Engineer: The target is Excisionase: MTLLTAQEIMQKYHYKKSTFYERRKECLLSDYQDAVILDGKTLINERRWEEFIQYRSEKKKRKLMGID

The starting antibody Fv, with each chain numbered sequentially, is: VH: EVQLLESGGGLVQPGGSLRLSCAASGFTFSTHDMSWVRQAPGKGLEWVSSIHVILGETYYADSVKGRFTISRDNSKNTLYLQMNSLRAEDTAVYYCARDYKEPGQPPIPFAVWGQGTTVTVSS VL: QAVLTQPASLSASPGASASLTCTLRSGINVRFFPIYWYQQKPGSPPQYLLRYHSDSDKQQGSGVPSRFSGSKDASANAGILLISGLQSEDEADYYCMIRDYIVLVFGGGTKLTVL

Folding the sequences together gives this model.
């Protein structure tokens, strides 16, 4: 299990600060919220975060195709 | 022991209002996401609304948006559902439900249920 | 088109197995959705049974017998609840549910009769 800091995730995925915190909020409201560990600081389970990103990509694809 | 007890149901006319309460005990109420789920007579389950710990975010089924308001009072360990502009199709048993989360595991929606309170919307 | 479709009823004999399906609407791929299952007996609130996403990402509810299990049929775009060794107390309504971000959606439910 690999835990990354918010800064490490932002660097890995090339997120601006605002983008990361919006994604974190989306993640915390999803079935993948266990990817986010709030213990004084934000830590991210990398494997679970990657699964959340795949889910989010599929949801975005459905919206673009009008399948919602 | 985790317990959820709904109250405030009753008979109300269309266009009327009703406030449901859910008294919670046996767990740390303020750290758990909570939901209302309803079941019309002889019908299936329908999610109504959820309140999330994250920034107090609230979400509603399309069928109740603009008419129902979910809220919580952590000092009283109580969840509320304010129901306005009630319609016949709102007639149902209303259940209070709590998410369950084991450390390091994905959450489980509606893991614990109350006994329900009955709302009847009729002239 | 309903988001989740379950057959209205199913009958099976004591000791046999019942396979309850929960089919996602075209365009919503079962691969991305953990499937949650709930049991409701007459006069009682629903009870959580289990969650199945994959063989490495599943969870059995507390006190739920191991004869209840989840799976998916990707070709049918469906979640499956398998109940083996059917007992008379398994006669109940069974609901599947998914979370699509902030929206939670139940299937219509399947009434299982054990005869």
């Amino acid at each position: 299990m690999t835990l990354l800091t918010a800064q490490e995730i932002m660097q890995k995925y090339h997120y601006k600060k605002s983008t990361f915190y919006e994604r974190r909020k989306e993640c915390l409201l999803s079935d993948y919220q266990d990817a986010v560990i709030l213990d004084g600081k934000t830590l991210i389970n990398e494997r679970r975060w990657e699964e959340f990103i795949q889910y989010r990509s599929e949801k975005k694809k459905r919206k673009l195709m009008g399948i919602d | 022991e985790v317990q959820l007890l709904e109250s405030g149901g009753g008979l109300v006319q269309p266009g009327g209002s009703l406030r449901l309460s859910c008294a919670a005990s046996g767990f740390t109420f303020s750290t758990h996401d909570m939901s209302w789920v309803r079941q019309a007579p002889g019908k299936g389950l329908e999610w109504v609304s959820s309140i999330h710990v994250i920034l107090g975010e609230t979400y509603y089924a399309d069928s109740v948006k603009g008419r129902f308001t979910i809220s919580r009072d952590n000092s009283k360990n109580t969840l509320y559902l304010q129901m306005n502009s009630l319609r016949a199709e709102d007639t149902a048993v209303y259940y209070c439900a709590r998410d369950y989360k084991e450390p390091g595991q994905p959450p489980i929606p509606f893991a614990v249920w109350g006994q329900g309170t009955t709302v009847t919307v009729s002239s | 088109q309903a988001v989740l479709t379950q057959p209205a009823s199913l009958s099976a004999s004591p000791g046999a197995s019942a396979s309850l399906t929960c089919t996602l609407r075209s365009g919503i791929n079962v691969r991305f959705f953990p499937i949650y299952w709930y049991q409701q007996k007459p006069g009682s609130p629903p009870q959580y049974l289990l969650r199945y996403h994959s063989d490495s990402d599943k969870q059995q509810g507390s006190g739920v017998p191991s004869r209840f299990s989840g799976s998916k049929d990707a070709s049918a775009n469906a979640g499956i609840l398998l109940i083996s060794g059917l007992q008379s107390e398994d006669e109940a309504d069974y609901y599947c549910m998914i979370r699509d971000y902030i929206v939670l959606v139940f299937g219509g439910g399947t009434k299982l009769t054990v005869l």

Analyst: All structures and binding effects here are computed, not measured.

Engineer: The first step changes light-chain Gly27 to Tyr, Asp100 to Tyr and Ile102 to Leu. Gly27 grazes target Glu58, Arg62 and Ile67, and Ile102 rests on target Leu29. Asp100 hydrogen-bonds to target Tyr55 and forms salt bridges with Lys59 and Arg62. Is complex formation favoured or disfavoured?

Analyst: Disfavoured, by prediction. No reliable bound arrangement emerges, and no single mutation can be blamed.

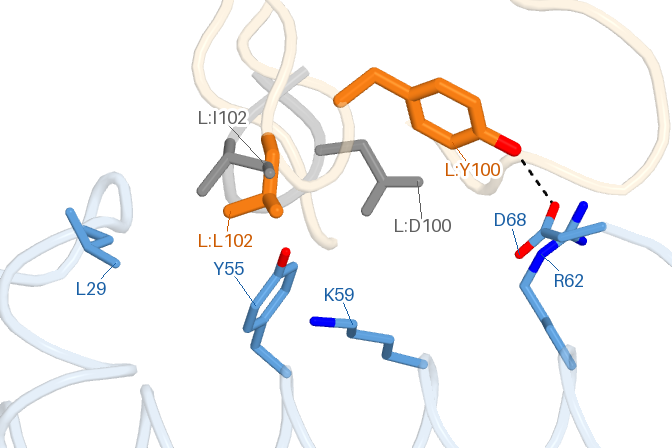
Light-chain Asp100 to Tyr and Ile102 to Leu, with old side chains gray, new ones orange, and target Leu29, Tyr55, Lys59 and Arg62 blue. Throughout, dashed lines are the polar contacts of just the one model drawn; the discussion ignores those that don't recur across predictions.

Engineer: Light-chain Tyr101 lies against target Glu26 and Leu29, with a backbone hydrogen bond to Tyr55. Suppose Tyr101 to Lys is introduced. What happens to binding?

Analyst: It is predicted to weaken. The lysine sits against target Lys59, suggesting repulsion, and light-chain Asp100 loses its links to target Tyr55 and Arg62.

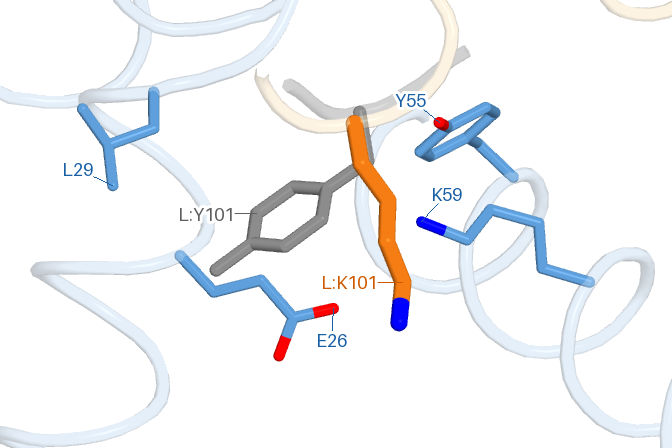
Light-chain Tyr101 to Lys, with target Glu26, Leu29, Tyr55 and Lys59.

Engineer: Light-chain Phe32 contacts target Gln54, Tyr55 and Glu58, and its backbone hydrogen-bonds to target Tyr32. Would the Phe32 to Ile variant bind less well than the best design so far?

Analyst: Yes, less well, as modelled. Isoleucine keeps only the backbone bond and the Glu58 contact, probably covering less of the target helix than a broad ring does.

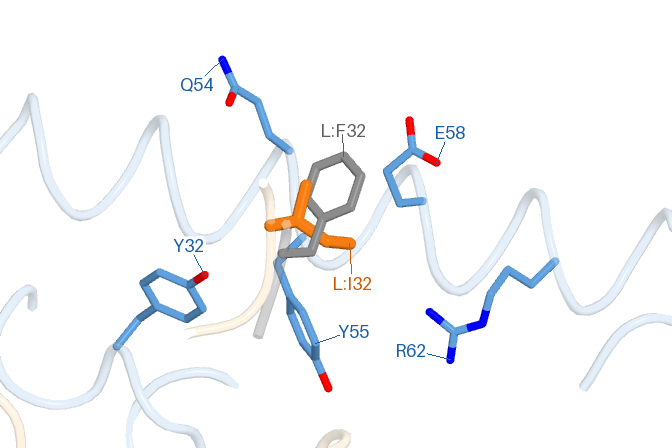
Light-chain Phe32 to Ile, with target Tyr32, Gln54, Tyr55 and Glu58.

Engineer: Heavy-chain His52 touches target Leu29. After His52 to Phe, how well does the antibody bind?

Analyst: About as well as before, by prediction. Phenylalanine touches the same leucine, so either ring seems to serve. Histidine stays.

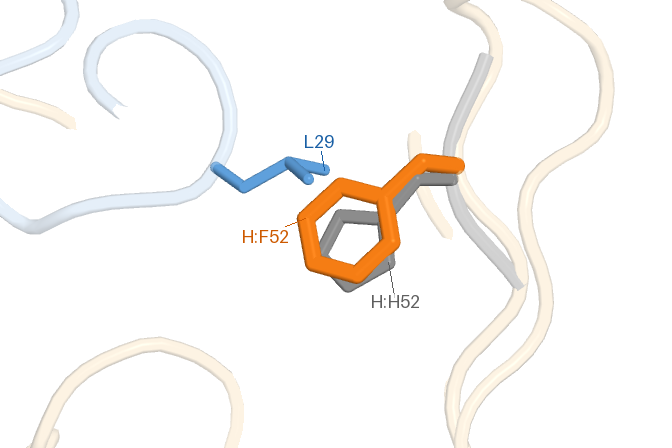
Heavy-chain His52 to Phe, with target Leu29.

Engineer: Light-chain Phe33 leans on target Tyr55. Is Phe33 to Tyr neutral for binding?

Analyst: Yes, it is predicted to be neutral, and is not kept. Tyrosine retains that contact and hydrogen-bonds to target Arg62, while light-chain Asp100 loses its bond to target Tyr55, perhaps offsetting the gain.

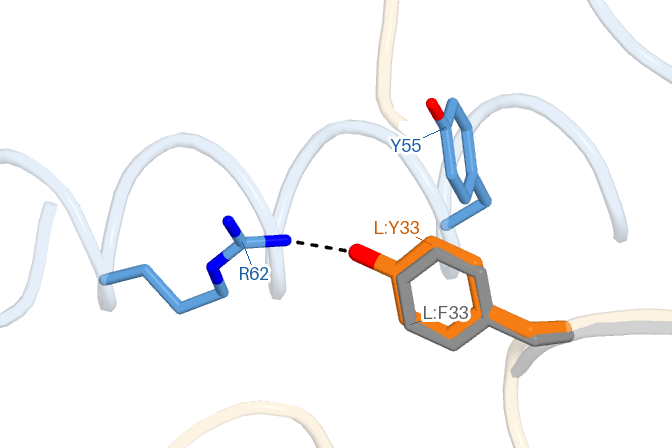
Light-chain Phe33 to Tyr, with target Tyr55 and Arg62.

Engineer: Light-chain Asp100 engages target Tyr55, Lys59 and Arg62. Is Asp100 to Glu likely to make the antibody stickier?

Analyst: No, it is expected to be less sticky. Only the Arg62 salt bridge survives. The charge is unchanged, so the extra methylene probably misplaces the carboxylate.

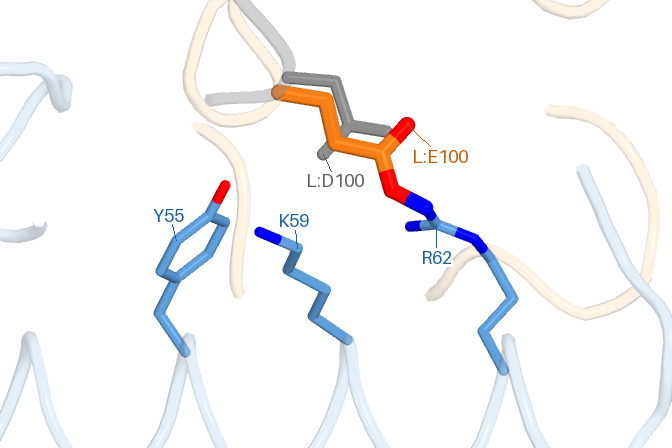
Light-chain Asp100 to Glu, with target Tyr55, Lys59 and Arg62.

Engineer: Heavy-chain Tyr59 rests on target Leu29. Does Tyr59 to Met favour or disfavour complex formation?

Analyst: Neither, as computed, so tyrosine stays. Methionine apparently supplies a comparable nonpolar contact. Heavy-chain Glu57 also reaches target Leu29, while light-chain Asp100 loses its hydrogen bond to target Tyr55.

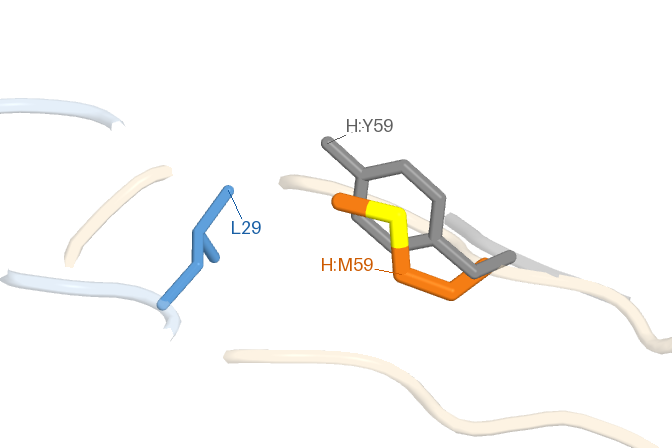
Heavy-chain Tyr59 to Met, with target Leu29.

Engineer: Suppose heavy-chain Pro106 to Arg comes with light-chain Phe32 to Asn and Asp100 to Tyr. The proline touches target Asp34, and the other two hold the target helix around Tyr55. What happens to binding?

Analyst: It is predicted to weaken greatly, with no dependable model of the complex. Losing both the Phe32 packing and the acid is a plausible cause, but the three effects cannot be separated.

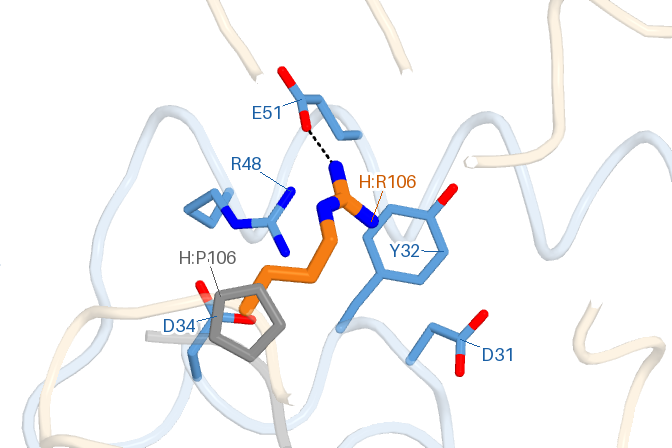
Heavy-chain Pro106 to Arg, with target Asp31, Tyr32, Asp34 and Arg48.

Engineer: Light-chain Asp100 to Gly removes the side chain that meets target Tyr55, Lys59 and Arg62. Would this variant bind less well?

Analyst: Yes, less well, by prediction. Its placement on the target is uncertain, but glycine cannot make those salt bridges, which may explain it. The starting sequence remains the best design so far.

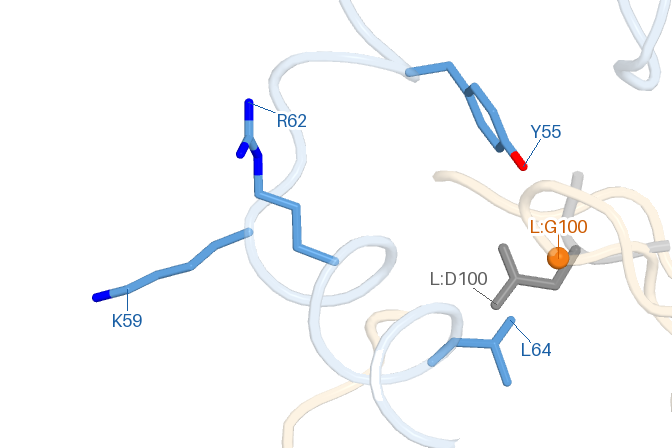
Light-chain Asp100 to Gly, with target Tyr55, Lys59 and Arg62.

Engineer: Light-chain His53 just brushes target Tyr32. After His53 to Lys, how well does the antibody bind?

Analyst: Better than before, as modelled, and the mutation is carried forward. Lysine lies against target Tyr32, hydrogen-bonds to it and forms a salt bridge with Glu51. These gains apparently outweigh the like charge of nearby target Arg48.

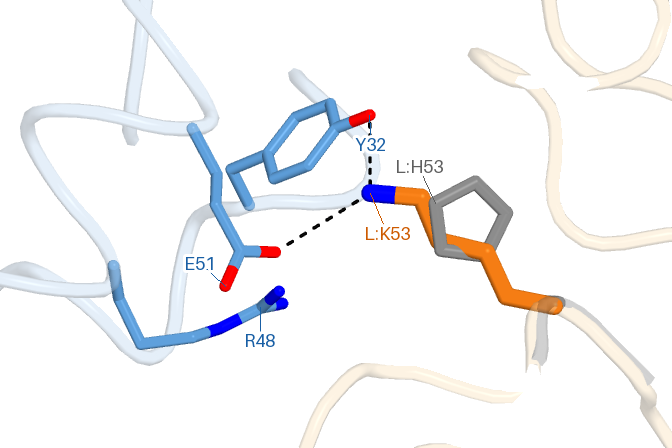
Light-chain His53 to Lys, with target Tyr32, Arg48 and Glu51.

Engineer: Light-chain Ile102 contacts target Leu29. Is Ile102 to His neutral for binding?

Analyst: Yes, neutral by prediction, so isoleucine stays. Histidine hardly reaches Leu29, and heavy-chain His52 loses touch with it. Light-chain Tyr101 trades its backbone hydrogen bond for packing against target Ser30 and Tyr55, possibly compensating.

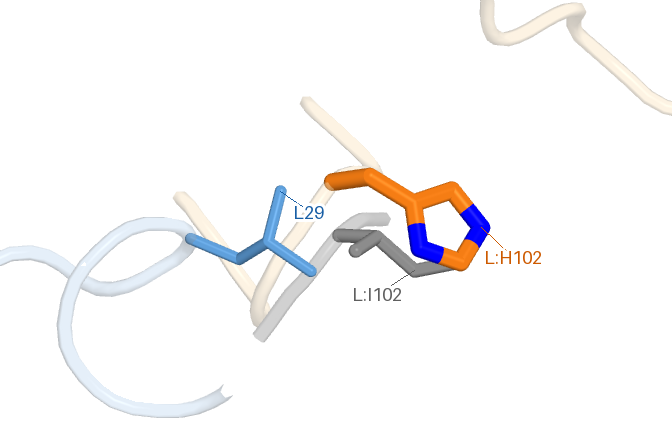
Light-chain Ile102 to His, with target Leu29.

Engineer: Light-chain Lys53 now engages target Tyr32 and Glu51. Is Lys53 to Leu likely to make the antibody stickier?

Analyst: No, it is predicted to be far less sticky. Leucine loses both partners and merely grazes target Arg48, although light-chain Ile28 gains contact with target Arg62. The site seems to reward reach and a charged, hydrogen-bonding tip.

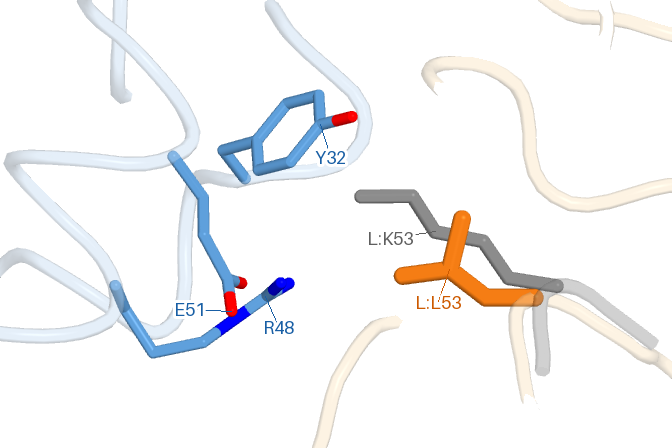
Light-chain Lys53 to Leu, with target Tyr32, Arg48 and Glu51.

Engineer: This step combines heavy-chain Tyr59 to Val with light-chain Asp57 to Glu and Asp100 to Thr. Tyr59 touches target Leu29, Asp57 pairs with target Arg48, and Asp100 bridges target Lys59 and Arg62. Is complex formation favoured or disfavoured?

Analyst: Strongly disfavoured, as computed. Valine makes no lasting contact, glutamate keeps the Arg48 pairing, and threonine only hydrogen-bonds to target Asp68. Light-chain Phe32 also leaves target Tyr55. The lost salt bridges and packing probably contribute, though no mutation is isolated.

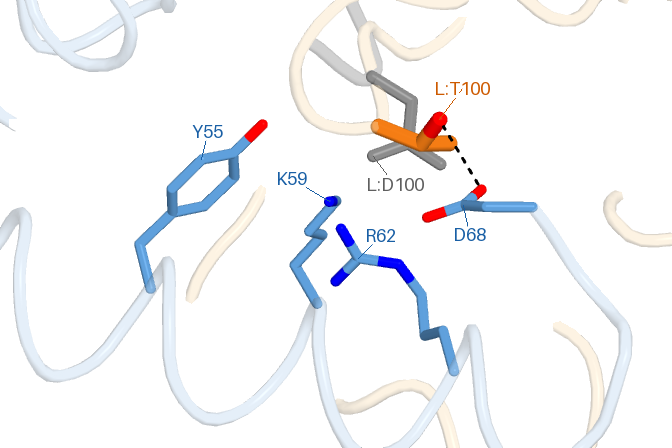
Light-chain Asp100 to Thr, with target Tyr55, Lys59, Arg62 and Asp68.

Engineer: Suppose heavy-chain Thr58 to Pro comes with light-chain Pro34 to Lys and Ile102 to His. Thr58 has no stable target contact, Pro34 touches target Asp31, and Ile102 touches target Leu29. What happens to binding?

Analyst: It is predicted to improve, and all three are kept. Lys34 sits against target Asp31 and hydrogen-bonds to its backbone, His102 contacts target Leu29, and Pro58 has no consistent partner. Light-chain Arg25 and Arg99 gain bonds to the target backbone at Ile67 and Leu29 respectively, while light-chain Lys53 loses its salt bridge. The new hydrogen bonds may explain the gain, but credit belongs to the combination.

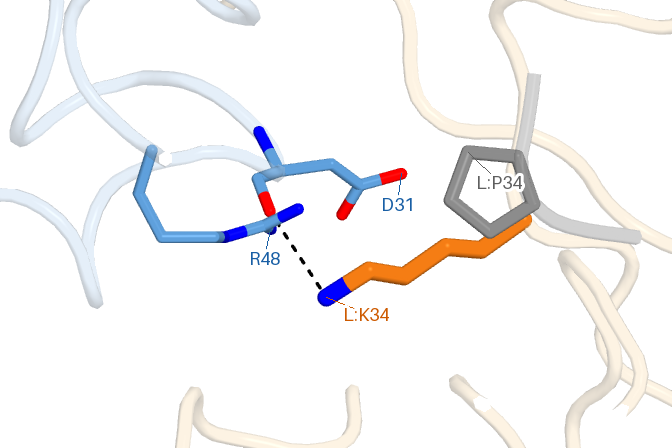
Light-chain Pro34 to Lys, with target Asp31 and Arg48.

Engineer: Light-chain Phe33 still leans on target Tyr55. In this background, would the Phe33 to Tyr variant bind less well than the best design so far?

Analyst: Yes, far less well, by prediction. The ring still meets Tyr55, but makes no hydrogen bond to target Arg62. That arginine instead bonds to the light-chain Gly27 backbone and loses its salt bridge with light-chain Asp100. Light-chain Tyr101 also loses its contact with target Phe52 and its bond to Tyr55. A previously neutral hydroxyl now appears to disturb its neighbours.

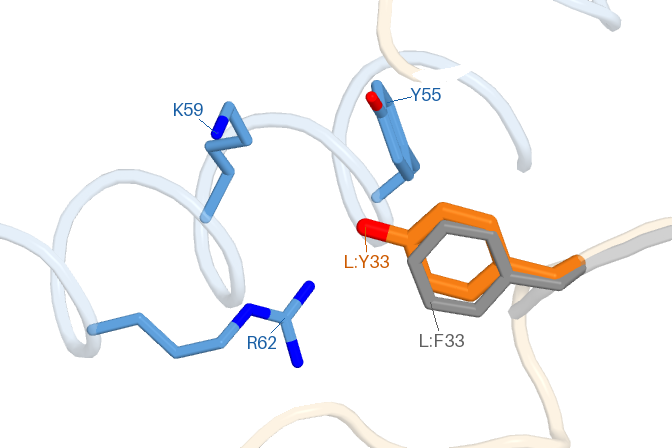
Light-chain Phe33 to Tyr, with target Tyr55, Lys59 and Arg62.

Engineer: Light-chain Asp100 still bonds to target Tyr55 and bridges Lys59 and Arg62. After Asp100 to Asn, how well does the antibody bind?

Analyst: Much less well, as modelled. Asparagine keeps the hydrogen bond but neither salt bridge, and light-chain Tyr101 loses its backbone bond. With size nearly unchanged, the missing charge is the likely cause.

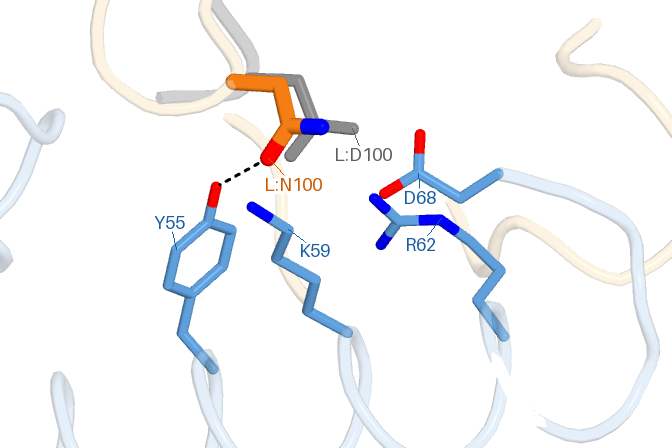
Light-chain Asp100 to Asn, with target Tyr55, Lys59 and Arg62.

Engineer: Light-chain Lys34 touches target Asp31 and bonds to its backbone, near target Arg48. Is Lys34 to Arg neutral for binding?

Analyst: No, it is predicted to be beneficial, and is kept. Arginine preserves those contacts and adds salt bridges to target Asp31 and Asp34, probably because its broad guanidinium group can span both acids. Light-chain Lys53 also regains its bridge to target Glu51.

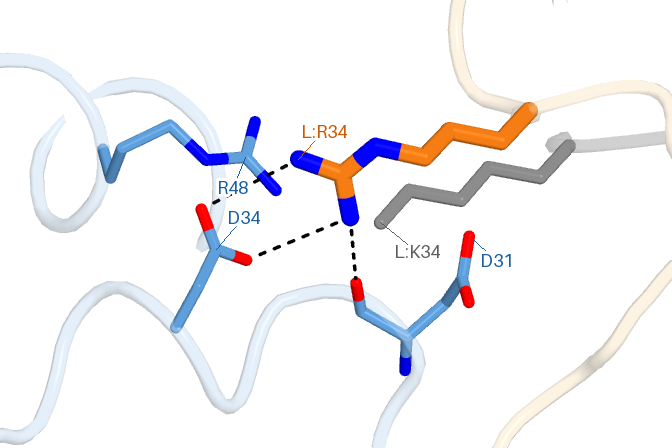
Light-chain Lys34 to Arg, with target Asp31, Asp34 and Arg48.

Engineer: Which design is best overall?

Analyst: The one carrying heavy-chain Thr58 to Pro and light-chain Pro34 to Arg, His53 to Lys and Ile102 to His. It is predicted to bind far better than the start, with a confidently modelled interface: VH: EVQLLESGGGLVQPGGSLRLSCAASGFTFSTHDMSWVRQAPGKGLEWVSSIHVILGEPYYADSVKGRFTISRDNSKNTLYLQMNSLRAEDTAVYYCARDYKEPGQPPIPFAVWGQGTTVTVSS VL: QAVLTQPASLSASPGASASLTCTLRSGINVRFFRIYWYQQKPGSPPQYLLRYKSDSDKQQGSGVPSRFSGSKDASANAGILLISGLQSEDEADYYCMIRDYHVLVFGGGTKLTVL

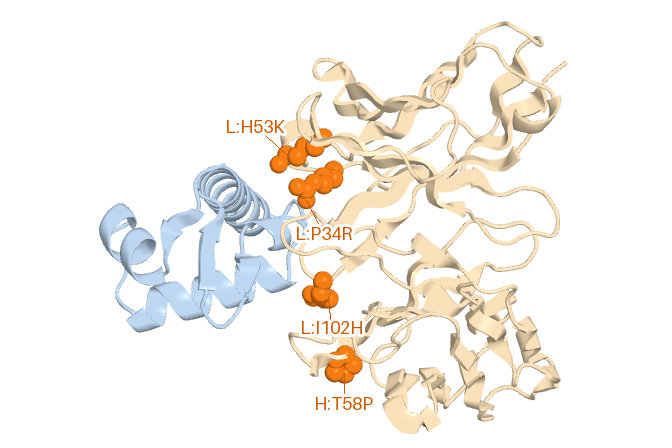
The final complex, with the target pale blue, the binder pale orange and side chains that differ from the start as orange spheres.

Engineer: What does this target want from a binder?

Analyst: The predictions favour well-placed light-chain charges: aspartate at 100 for target Lys59 and Arg62, arginine at 34 for target Asp31 and Asp34, and lysine at 53 for target Tyr32 and Glu51. They also favour aromatic light-chain Phe32, Phe33 and Tyr101 around target Tyr55. The patch at target Leu29 is more tolerant, accepting heavy-chain Phe52 or Met59, or light-chain His102.

In the light chain, they argue against lengthening or neutralising Asp100, and against isoleucine at 32, leucine at 53 and lysine at 101. Tyrosine at 33 is also risky, since a mutation predicted to be harmless in one background can be costly in another.